Side-chain changes in a minibinder against a Thermoplasma HxlR-type protein

The target was the HTH hxlR-type domain-containing protein from Thermoplasma.

Target sequence: MDKGETCPIVEAIREVGNENDLLVIRFLSDGSLGFNDMLRMAGNMSPKTLSNTLKRLQEKGIIARNVVSTQPFRVMYSLTQKGMDLKVVLNDLKAWGSKWLMTYNSYYVTNSQDSL

Starting minibinder: MSPEELTRIYDEVKEEALALVRRELEAEGIPPAKLEELVEQAEMMLKHGFEVASPIFRAQGGSDEDEAAFKRLMEDVMAEVRREVARRARAQ

Every structure and every shift in binding described here was predicted by computation, and none was measured.

The first mutant, H48L, replaced a histidine in the binder's second helix that lay against the target's Phe35 and Ser51 and hydrogen-bonded to Ser51 and Tyr77. It came out far behind the starting design in the prediction. No reliable complex emerged, perhaps because leucine cannot make those hydrogen bonds, and the starting design remained the baseline.

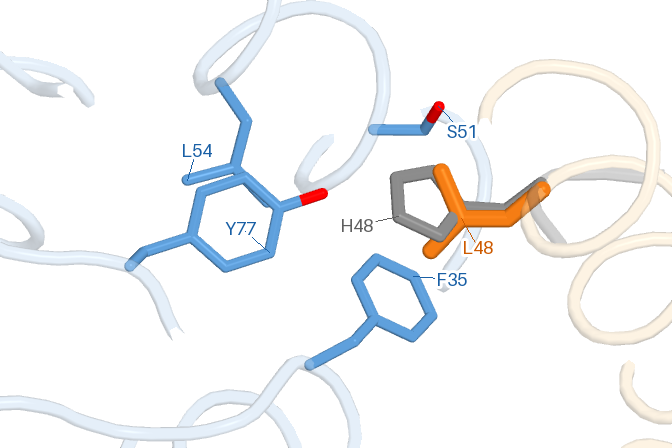
H48L overlaid on the earlier pose, with the old side chain gray, the new one orange, and target Phe35, Ser51, Leu54 and Tyr77 blue. Here and below, any dashes link polar atoms that lie close in one sampled model; some don't hold up in repeat predictions, and the text doesn't count them.

In the binder's third helix, R72H changed an arginine that touched target Gln71 and hydrogen-bonded to the backbone of Thr70. The predicted loss was large, and the binder could not be placed with confidence. Histidine was probably too short to reach that target loop.

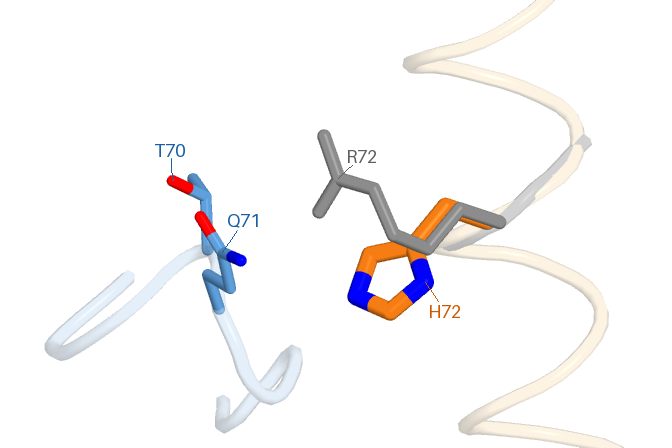
R72H overlaid on the earlier pose, beside target Thr70 and Gln71.

E84D shortened a third-helix glutamate that rested on target Asn36 and formed a salt bridge with Arg40. This mutant ranked far lower and gave no trustworthy binding geometry. Since aspartate keeps the charge, the acid's reach may have mattered, as may aspartate's poorer fit to a helix.

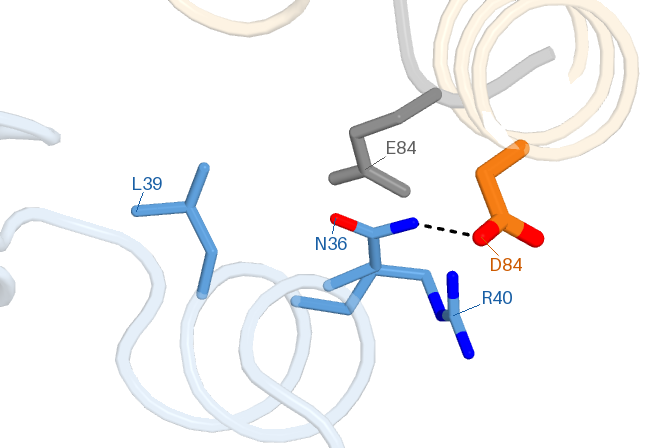
E84D with target Asn36, Leu39 and Arg40.

E51I put a branched hydrocarbon in place of a second-helix glutamate that paired with target Lys55. The calculation strongly disfavored it. With no dependable complex to inspect, loss of the salt bridge was only a plausible explanation.

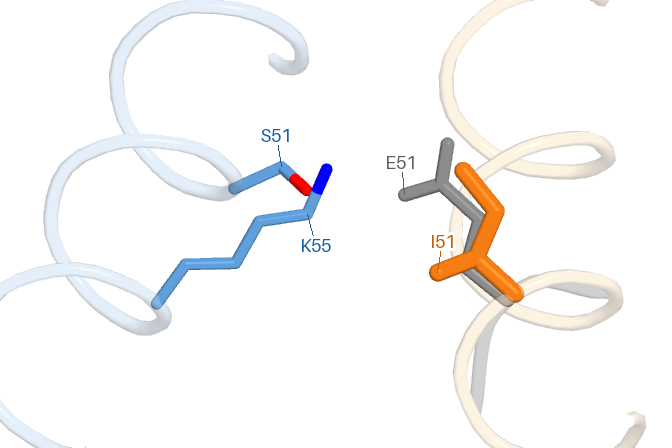
E51I overlaid on the earlier pose, near target Ser51 and Lys55.

R87H changed a third-helix arginine that lay against target Arg40. Predicted binding was stronger, and this mutant became the baseline. His87 still touched Arg40, and binder Glu84 now packed against that arginine too, while binder Asp76 lost its packing on target Phe73. The likely benefit was relief of repulsion between neighboring positive charges, since histidine is mostly neutral.

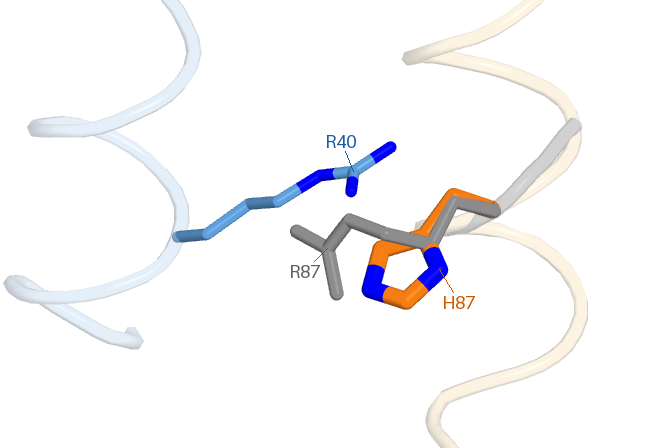
R87H beside target Arg40.

The next mutant combined E51R with R88N in the third helix. In this baseline, Glu51 only grazed target Ser51, and Arg88 brushed target Leu39, Gly43 and Met45. The pair ranked far lower, with no convincing placement. An arginine at 51 could have been repelled by target Lys55 and Arg65, but the effects of the two changes could not be separated.

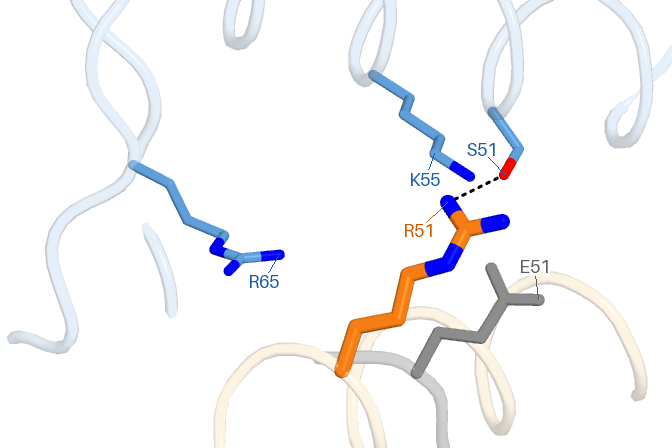
E51R with target Ser51, Lys55 and Arg65.

V52N introduced an amide where a second-helix valine nestled against target Arg65, Phe73 and Val75. The result was a large predicted loss. Asn52 still touched Phe73 and Val75, and it hydrogen-bonded to the target's Tyr77 and the backbone of Arg65. Those bonds presumably did not repay the cost of stripping water from an amide in a largely nonpolar site.

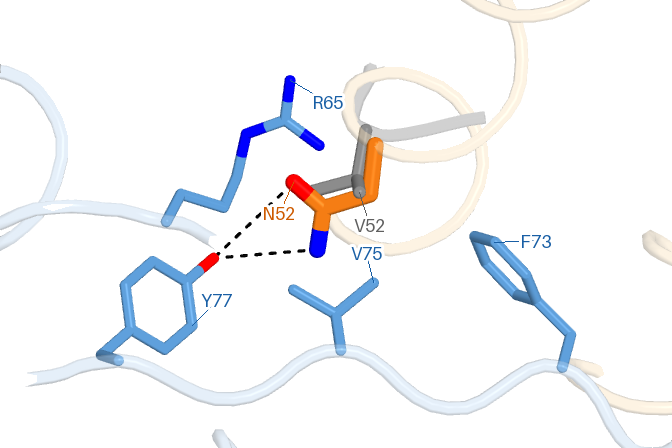
V52N among target Arg65, Phe73, Val75 and Tyr77.

H48M placed a flexible methionine at the histidine that contacted target Phe35, Ser51 and Tyr77. It too came out far behind in the prediction, without a credible complex. Taken with the leucine result, this suggested that hydrophobic bulk could not stand in for a hydrogen-bonding ring.

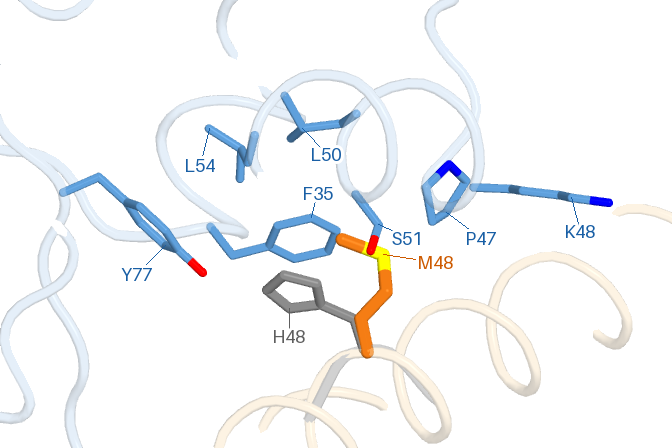
H48M overlaid on the earlier pose, with target residues including Phe35, Ser51 and Tyr77.

M44N and M45I together changed adjacent methionines in the second helix. Binder Met44 had lain on target Pro47 and Lys48, and binder Met45 on target Leu39 and Pro47. Predicted binding was much weaker, and the binder's position was uncertain. Isoleucine may have lacked the reach and flexibility of methionine at 45, although neither change was tried alone.

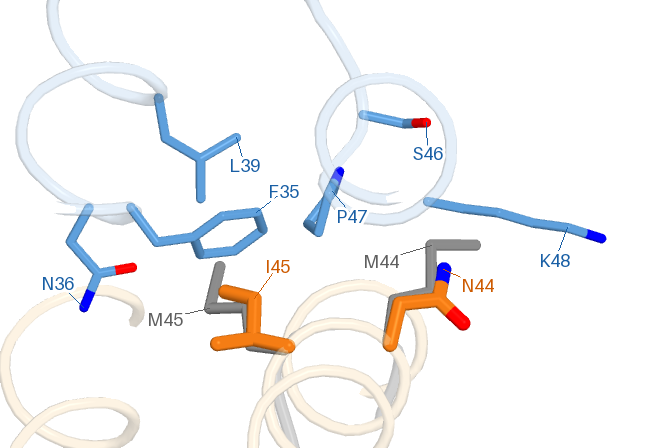
M44N and M45I overlaid on the earlier pose, near target Phe35, Leu39, Pro47 and Lys48.

V77T and E84A altered the third helix, where Val77 touched target Phe73 and Glu84 engaged target Asn36 and Arg40. This mutant was heavily disfavored by the calculation and could not be reliably positioned. Threonine adds a hydroxyl to a nonpolar contact and alanine cannot form a salt bridge, so either or both could have been responsible.

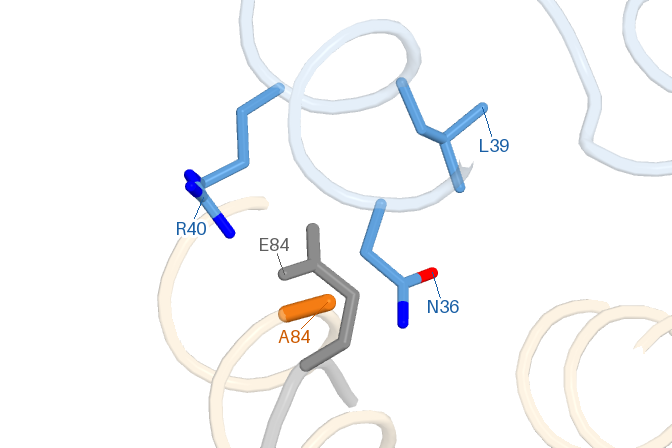
E84A with target Asn36, Leu39 and Arg40.

D76Q replaced a third-helix aspartate that touched target Pro72 and hydrogen-bonded to the backbone of Phe73. It ranked lower than the baseline. Gln76 kept those interactions and added packing on Phe73, while binder Glu80 lost a hydrogen bond to target Asn36. That loss may have contributed, but the local contacts did not explain the result.

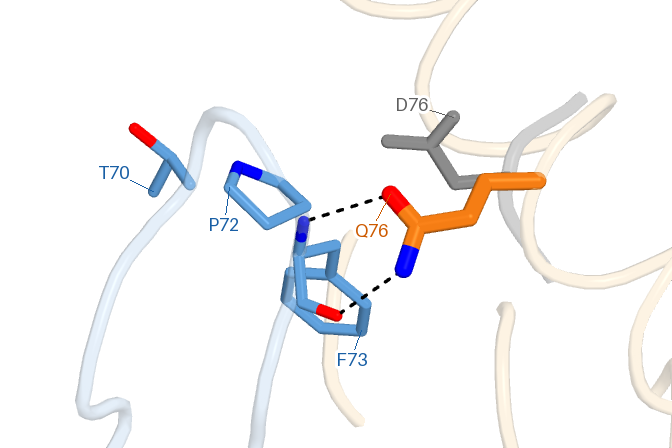
D76Q beside target Thr70, Pro72 and Phe73.

M44D and G49L came together in the second helix, where Met44 rested on target Pro47 and Lys48 and Gly49 scarcely reached target Phe73. The pair came out ahead in the prediction and joined R87H in the baseline. Leu49 now packed against Phe73, whereas Asp44 only skimmed Pro47 and Lys48. Elsewhere, binder Met45 reached target Phe35, binder Leu73 met target Thr70, and binder Arg88 hydrogen-bonded to the backbone of the target's own Met45. Leucine plausibly filled a gap and steadied the helix, and aspartate may have complemented the charge of Lys48, but neither could be credited alone.

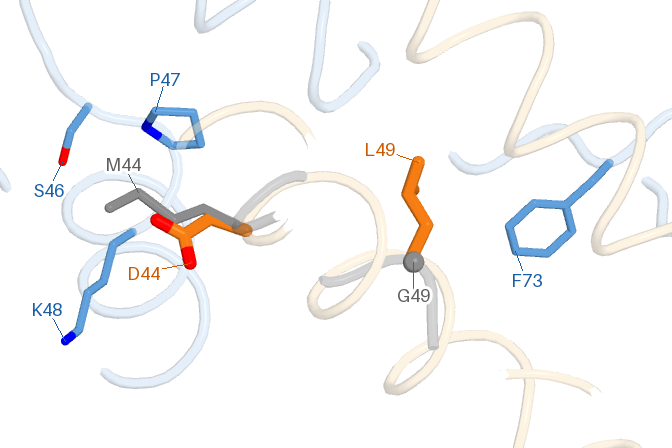
M44D and G49L with target Ser46, Pro47, Lys48 and Phe73.

Q41D changed a second-helix glutamine that sat against target Pro47. It brought a predicted gain and was carried forward. Asp41 kept the proline contact, although binder Arg88 lost its new hydrogen bond. The contacts offered no clear reason for the gain, which may have been electrostatic: Pro47 begins a target helix, and both the positive end of that helix's dipole and the adjacent Lys48 would suit an acid.

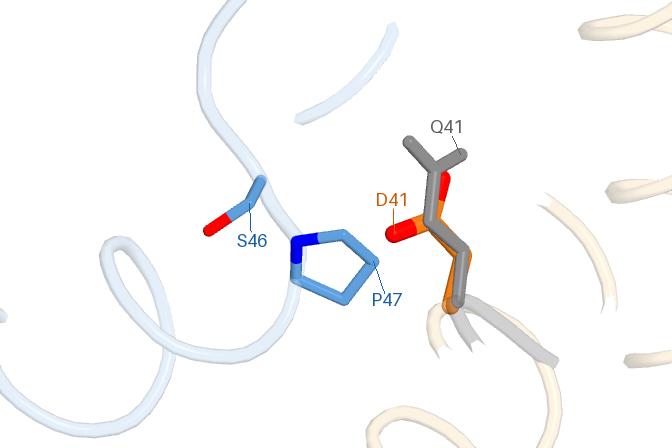
Q41D beside target Ser46 and Pro47.

Farther along the second helix, I56L was paired with A59S. Ile56 touched target Val67, while Ala59 had no consistent partner. Predicted binding was essentially unchanged, so the baseline stood. Leu56 still met Val67 and Ser59 made no lasting contact, suggesting that this edge of the interface tolerated conservative changes.

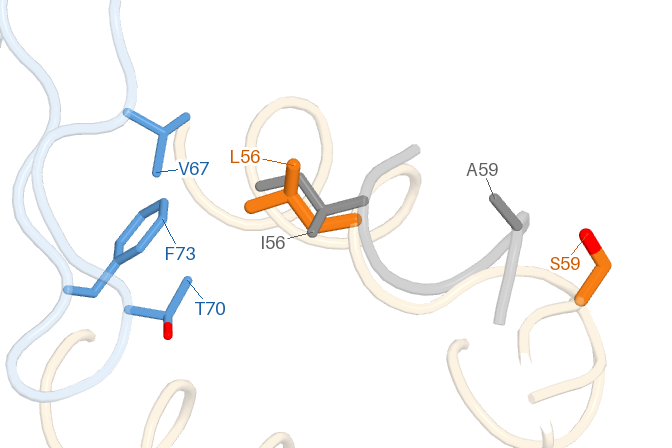
I56L and A59S with target Val67, Thr70 and Phe73.

V52N was then combined with H87E, changing the valine on target Arg65, Phe73 and Val75 and the histidine on target Arg40. The mutant came out behind in the prediction. Asn52 hydrogen-bonded to target Arg65 and Tyr77 and touched Phe73 but no longer Val75, while Glu87 hardly reached Arg40. Given its earlier result alone, the asparagine was the likelier cause. The milder loss here could not be attributed to Glu87, because the baseline had also changed.

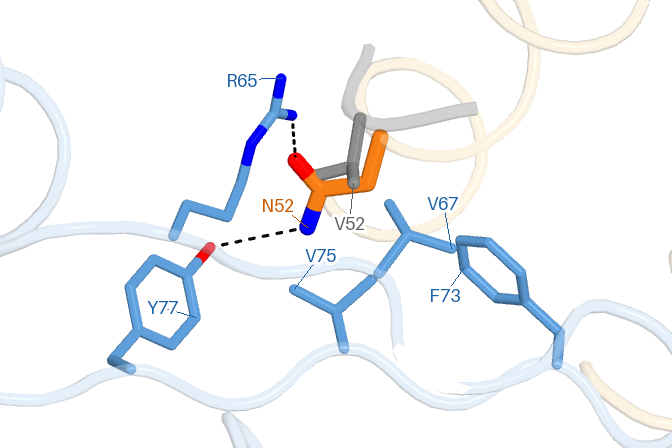
V52N with target Arg65, Val67, Phe73, Val75 and Tyr77.

H87A trimmed the histidine lying on target Arg40 to a methyl group. It ranked about level with the baseline and was not kept. Ala87 had no persistent target contact, which supported the idea that the earlier gain came from removing arginine more than from adding histidine.

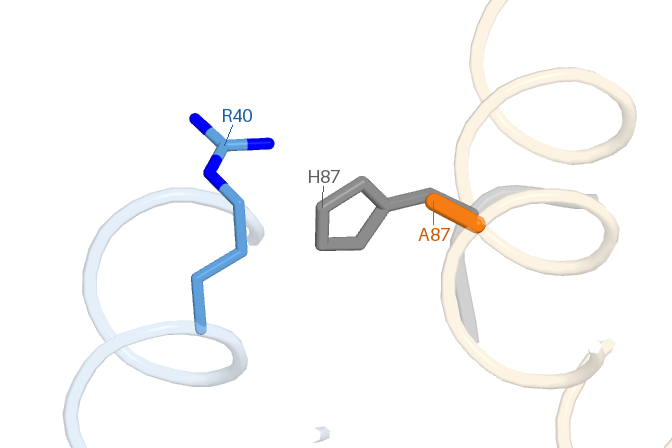
H87A near target Arg40.

D41L exchanged the aspartate on target Pro47 for a nonpolar residue of similar shape. A large predicted loss followed. Leu41 still touched Pro47, but binder Met45 lost contact with target Phe35, as did binder His87 with target Arg40. Because glutamine, aspartate and leucine all reached the proline, charge and polarity probably mattered more here than packing.

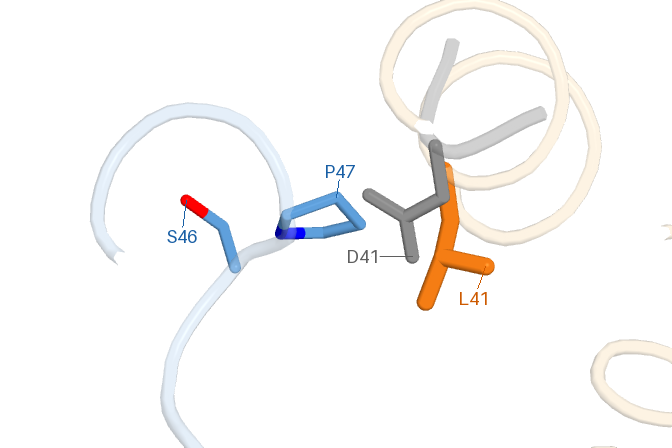
D41L beside target Ser46 and Pro47.

The best design overall carried Q41D, M44D, G49L and R87H. It ranked far higher than the start, and its interface was predicted with confidence.

Final sequence: MSPEELTRIYDEVKEEALALVRRELEAEGIPPAKLEELVEDAEDMLKHLFEVASPIFRAQGGSDEDEAAFKRLMEDVMAEVRREVAHRARAQ

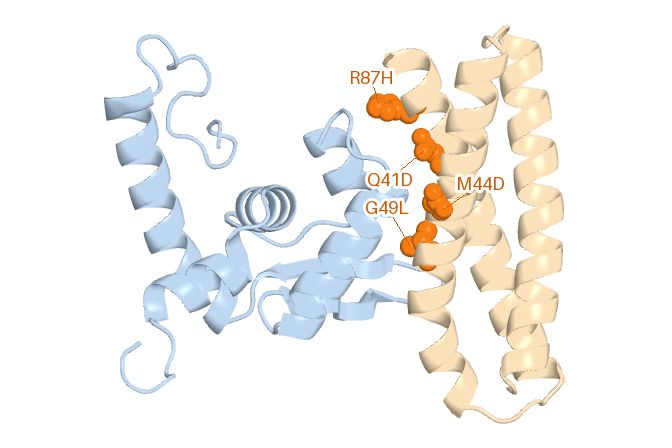
The final complex, with the target pale blue, the binder pale orange, and the side chains that differ from the start as orange spheres.

Against this target, the predictions favored nonpolar packing anchored by well-placed polar groups. Binder Leu49, Val52, Ala53, Leu73 and Val77 gathered around target Phe73, binder Met45 covered target Phe35, Leu39 and Pro47, and binder His48 supplied hydrogen bonds to target Ser51 and Tyr77. The preferred design faced the target's positive regions with acids: aspartates at 41 and 44 near Pro47 and Lys48, glutamate at 51 by Lys55, and glutamate at 84 for Arg40. Binder Arg72 and Asp76 were preferred to the replacements tried, though neither remained a clear contact in the final model. Position 56 accepted isoleucine or leucine, and 87 histidine or alanine. The calculation disfavored arginine at 87, the nonpolar replacements tried at 41, 48 and 51, a shorter acid at 84, and asparagine at 52, even though it made new hydrogen bonds.